Editing a nanobody against an archaeal lipoate–protein ligase

The surface this nanobody covers is a stretch of β-strands with an adjoining loop and helix, mixing hydrophobic and charged side chains. It belongs to an archaeal lipoate–protein ligase, possibly a single domain of it. All structures and outcomes here are computed, not measured.

Target: MRTITHVYKPKDGKMIRVILALDNGKISKVVFAGDFFIDPPEKIKELENTLNGKGIEEALHLIETLLGEKVNLIGCSIEDFKKALHEAYTKSRA

Starting nanobody: QVQLQESGGGLVQAGGSLRLSCAASGSVSGLLAGGWYRQAPGKEREQVAGILGEDITDYADSVKGRFTISRDNDTVYLQMNSLKPEDTAVYYCAAVYRRSGRGYVNREYWGQGTQVTVSS

Numbering runs sequentially along each chain, not by an antibody scheme. Each mutant is made from, and compared with, the incumbent, the best design so far.

1. Q: The binder's Leu52, in CDR2, rests on target Ile19, Leu20, Ala21, Lys29 and Val31. Does L52I weaken or strengthen the predicted grip? A: It weakens it. Isoleucine gains target Thr3 but loses Val31. Branching nearer the backbone may suit this patch less well.

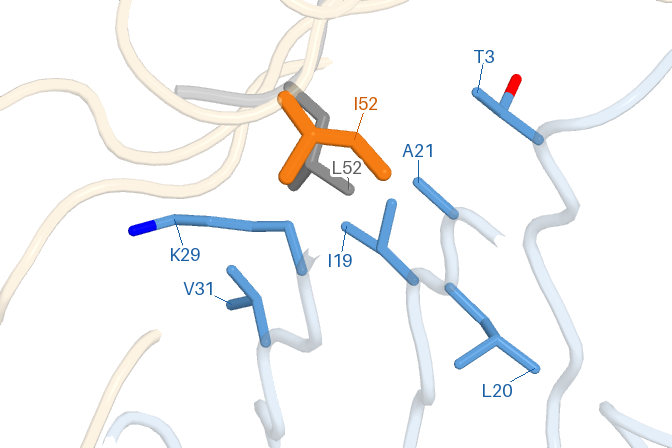
L52I, with the old side chain gray, the new one orange, and target residues including Ile19 and Val31 blue. Here and below, any dashes link polar atoms that lie close in one sampled model; some don't hold up in repeat predictions, and the text doesn't count them.

2. Q: Glu108, in CDR3, forms a salt bridge with target Arg17. Does E108W compromise predicted binding? A: No, it strengthens it, and this mutant becomes the incumbent. Tryptophan lies against target Thr5, Arg17 and Ile19. Its broad ring probably buries enough surface to outweigh the lost charge pair.

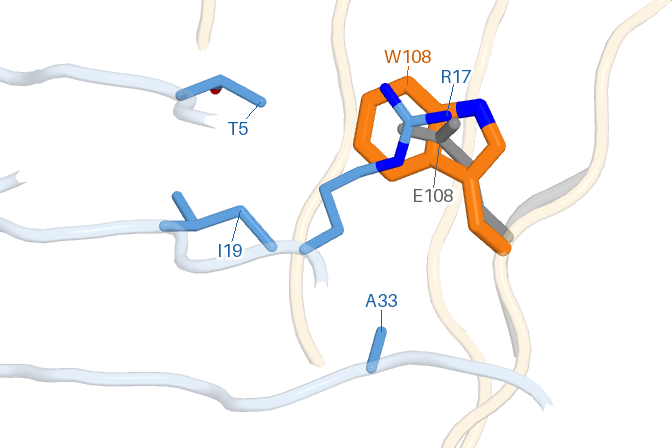
E108W with target Thr5, Arg17 and Ile19.

3. Q: In CDR2, Ile56 touches target Ala21 and Lys29, while Tyr59 grazes Met1. Would I56F/Y59K be a predicted gain or loss? A: A loss. Phenylalanine adds target Ser28, and lysine still only grazes Met1. These contacts neither explain the drop nor single out an edit.

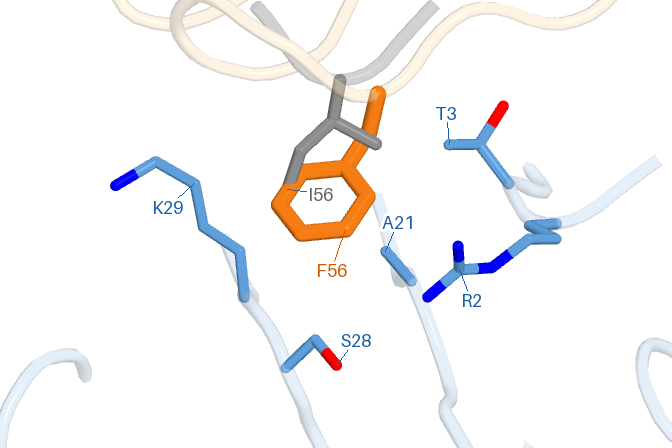
I56F with target Ala21, Ser28 and Lys29.

4. Q: Leu52 sits on the target's strands, while CDR3's Tyr104 has no lasting contact. How does L52H/Y104F fare in the prediction? A: Far worse, with no reliable binding arrangement. Polar histidine on a hydrophobic patch is a plausible cause, though the edits are not separated.

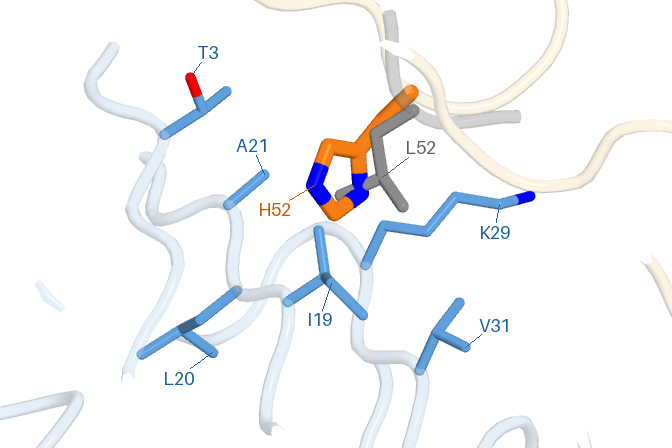
L52H with target Ile19, Ala21 and Val31.

5. Q: Tyr59 only brushes target Met1. Is Y59Q predicted to enhance affinity, reduce it or be neutral? A: Neutral, so the incumbent stays. Glutamine brushes target Arg2 instead, suggesting that this position contributes little.

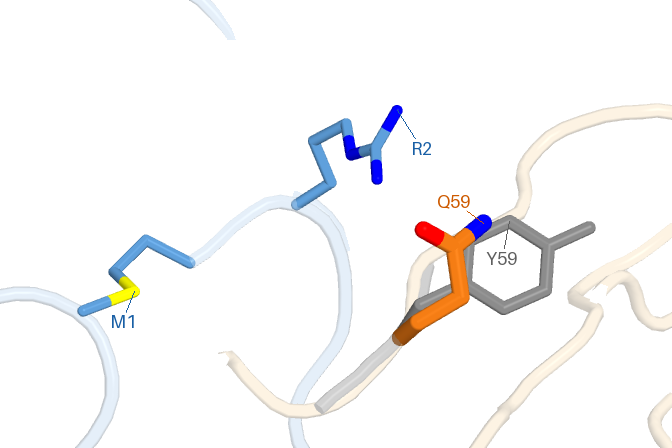
Y59Q with target Met1 and Arg2.

6. Q: Val96, in CDR3, sits against target Ala33. Does V96W improve predicted affinity? A: No, it drops sharply, and the complex cannot be placed with confidence. Tryptophan is probably too large for the space.

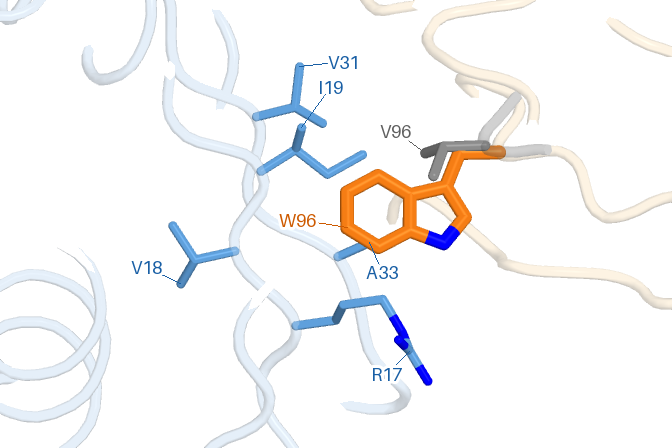
V96W with target Ile19, Val31 and Ala33.

7. Q: Gly53, in CDR2, lightly touches target Lys29. Does G53P loosen or tighten the modelled grip? A: It loosens it. Proline meets target Lys29 and Val31, and binder Glu54 pairs with Lys29. However, binder Leu32 and Leu52 leave Val31, and Ile56 leaves target Ala21, so the rigid ring may displace its neighbours.

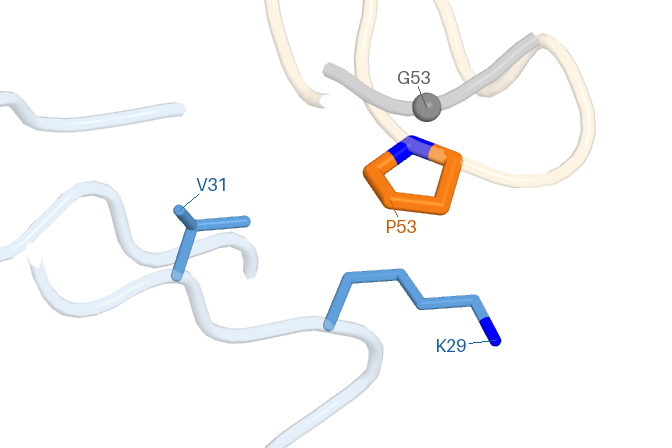
G53P with target Lys29 and Val31.

8. Q: CDR3's Asn106 touches target Ala33 and hydrogen-bonds to Glu48 and the backbone of Phe32 and Gly34. Trp108 covers target Thr5, Arg17 and Ile19. Does N106F/W108E compromise predicted binding? A: Yes, severely, and no dependable complex emerges. The starting design docks with Glu108, so suspicion falls mainly on phenylalanine, whose ring cannot replace asparagine's hydrogen bonds.

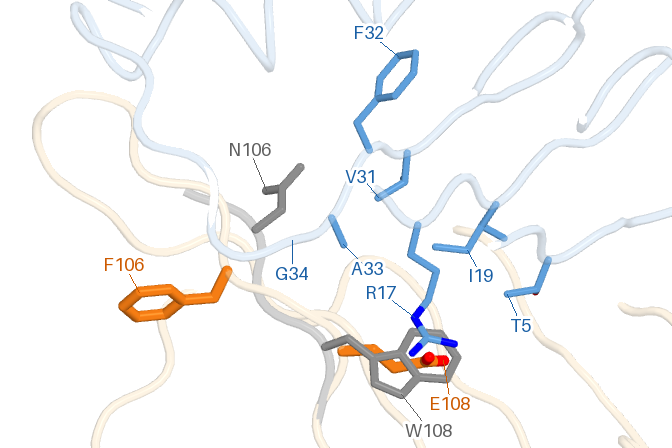
N106F/W108E laid onto the earlier design's pose, with target Arg17, Ile19, Phe32 and Gly34.

9. Q: Gly53 offers target Lys29 no side chain. Would G53L be a gain or a loss for computed binding? A: A loss. Leucine leans on Lys29, and binder Val105 settles against target Ile38. The added contacts do not explain the decline.

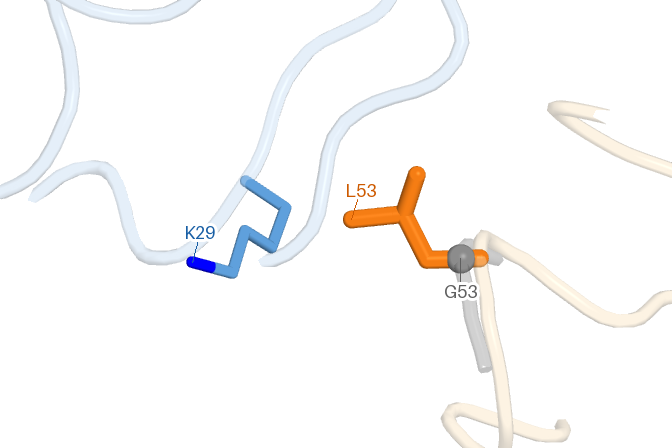
G53L with target Lys29.

10. Q: Val105, in CDR3, skims target Ile38. How does V105G compare with the incumbent in the prediction? A: About equally, and it is not kept. Glycine skims target Phe36 and Ile38, so the valine side chain seems dispensable.

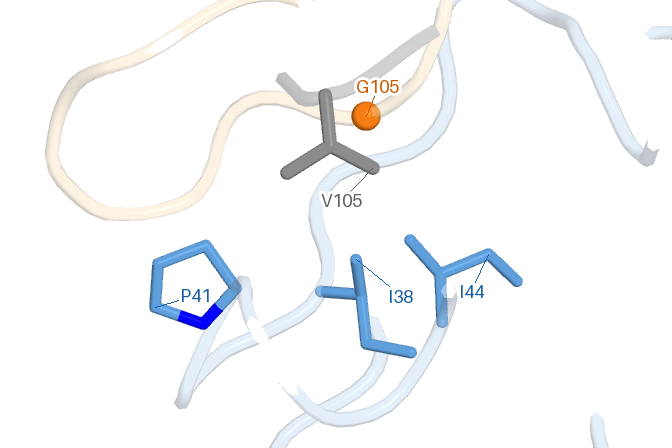
V105G with target Ile38, Pro41 and Ile44.

11. Q: CDR3's Gly103 passes lightly over target Phe36, Phe37, Ile38 and Pro41. How would you categorise the predicted effect of G103P on affinity? A: Affinity-reducing. Proline presses on Phe37 alone, and it may deny the loop a shape that glycine allows.

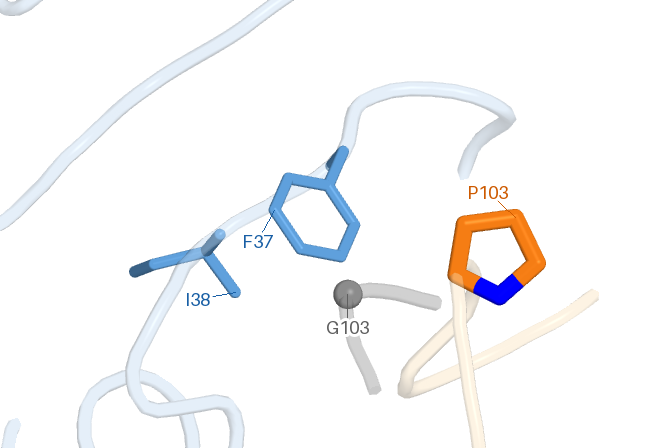
G103P with target Phe37 and Ile38.

12. Q: Leu52 still spans target Ile19, Leu20, Ala21, Lys29 and Val31. With Trp108 now present, does L52I improve predicted affinity? A: No, it drops. Isoleucine keeps Val31 this time and adds target Val30, but loses Leu20 and Ala21. In both settings it gives up part of leucine's footprint, which suggests that shape matters here.

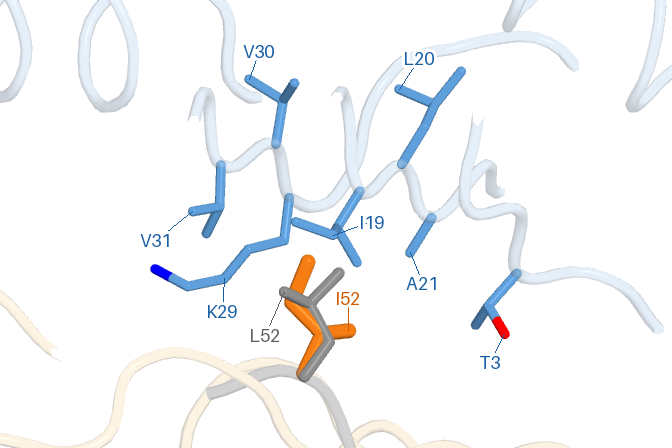
L52I with target Ile19, Ala21, Val30 and Val31.

13. Q: Leu32, in CDR1, rests on target Val31. Does L32F weaken or strengthen the predicted grip? A: It weakens it greatly. Phenylalanine still touches Val31, so the contacts offer no explanation, though the ring may crowd the site.

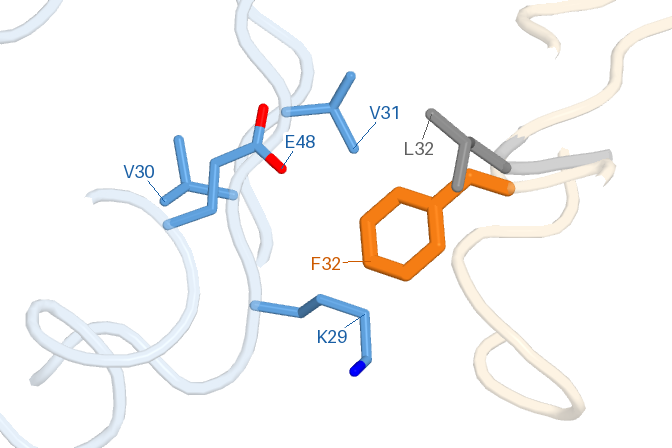
L32F with target Lys29, Val31 and Glu48.

14. Q: Neither the binder's Ala33, in CDR1, nor its Tyr104 holds a steady target contact. Does A33V/Y104R compromise predicted binding? A: No, it strengthens it greatly, and both edits join the incumbent. Valine reaches target Ile19 and Val31, while arginine finds no lasting partner. Binder Asn106 trades its contact with target Ala33 for Ile44. Fuller hydrophobic packing is a plausible reason, but neither edit is tested alone.

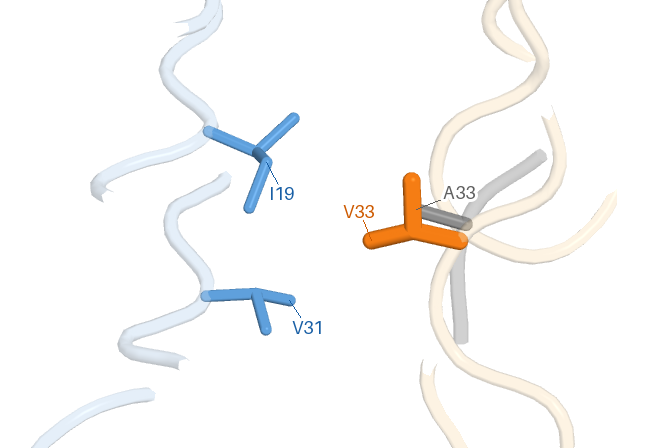
A33V with target Ile19 and Val31.

15. Q: Gly53 still just grazes target Lys29. Would G53F be a predicted gain or loss? A: Neither, and the incumbent stands. The ring lies on target Lys29 and Val31, while binder Asp58 loses its packing against target Thr3. Bulk alone therefore seems not to explain the earlier results here.

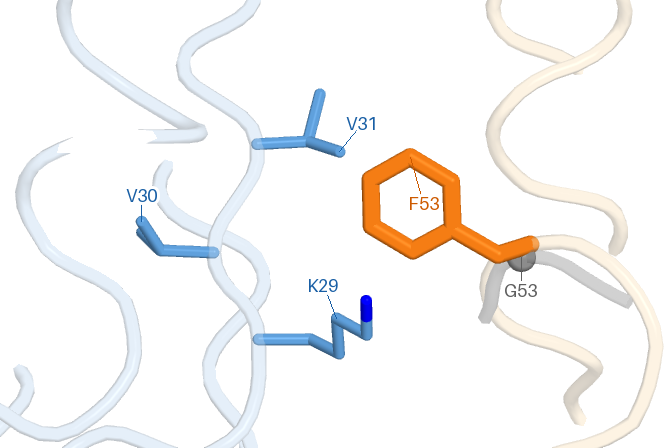
G53F with target Lys29 and Val31.

16. Q: Gly53 borders target Lys29, and CDR3's Arg107 forms a salt bridge with target Asp35. How does G53S/R107M fare in the prediction? A: Far worse. Serine holds no contact, and methionine only brushes target Gly34 and Asp35. Binder Arg104 takes over the salt bridge and Val105 meets target Pro41 and Ile44, but Leu52, Ile56 and Asn106 lose packing. The interface appears to shift, and either edit could be responsible.

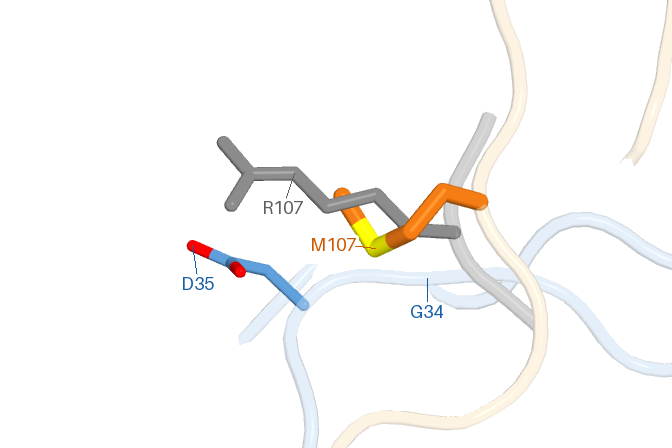
R107M with target Gly34 and Asp35.

17. Q: Gly53 lies beside target Lys29, and Val96 against target Ala33. Is G53D/V96Y affinity-enhancing, reducing or neutral as modelled? A: Strongly reducing, with no trustworthy docked structure. The resemblance to V96W suggests that a large ring does not fit at 96, though aspartate may contribute.

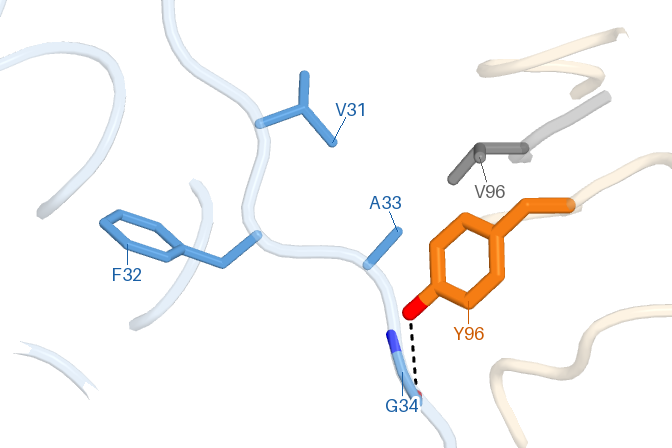
V96Y with target Val31, Ala33 and Gly34.

18. Q: Gly53 skims target Lys29, while CDR2's Asp58 touches and hydrogen-bonds to target Thr3. Does G53E/D58N improve predicted affinity? A: No, it drops. Glutamate forms a salt bridge with Lys29, and asparagine touches Thr3 without the hydrogen bond. Binder Leu52 leaves target Val31, and Trp108 leaves Thr5. The new charge pair apparently cannot offset these losses.

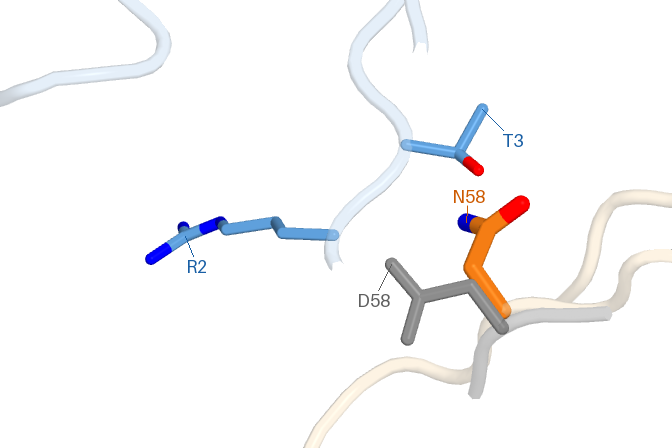
D58N with target Arg2 and Thr3.

19. Q: Asp58 keeps its hydrogen bond to target Thr3. Does D58Q weaken or strengthen the predicted grip? A: Neither, it is essentially unchanged, and the incumbent stays. Glutamine rests on Thr3 without that bond, which therefore seems nonessential.

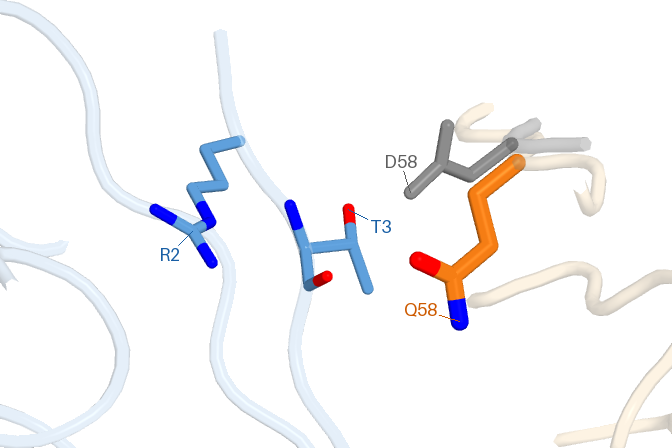
D58Q with target Arg2 and Thr3.

The best design overall is mutant 14, carrying A33V/Y104R/E108W. It is predicted to bind far better than the starting nanobody, with a confidently modelled interface.

Final nanobody: QVQLQESGGGLVQAGGSLRLSCAASGSVSGLLVGGWYRQAPGKEREQVAGILGEDITDYADSVKGRFTISRDNDTVYLQMNSLKPEDTAVYYCAAVYRRSGRGRVNRWYWGQGTQVTVSS

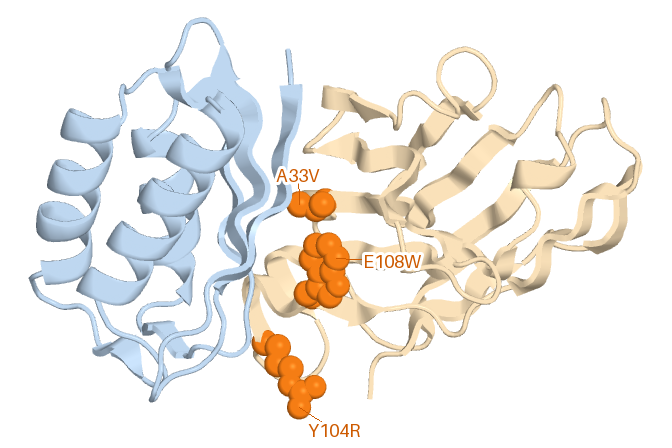
The final complex, with the target pale blue, the binder pale orange and side chains that differ from the start as orange spheres.

What does this target want? The predictions favor close hydrophobic cover of its strands, especially Ile19 and Val31. The binder supplies it with leucines at 32 and 52, valine at 33 (introduced together with Arg104), isoleucine at 56 and a broad tryptophan at 108. A compact valine at 96 suits target Ala33.

Around that patch, the favored design keeps polar partners: Asn106 for the target's backbone and Glu48, Arg107 for target Asp35, and the untested Arg98 for Glu48. Binder positions 58, 59 and 105 each tolerate the single edit tried there.

The predictions argue against aromatic rings at 32, 96 and probably 106, isoleucine at 52, and proline at 53 or 103. No mutant that replaces Gly53 beats its incumbent, even when it adds contacts with target Lys29.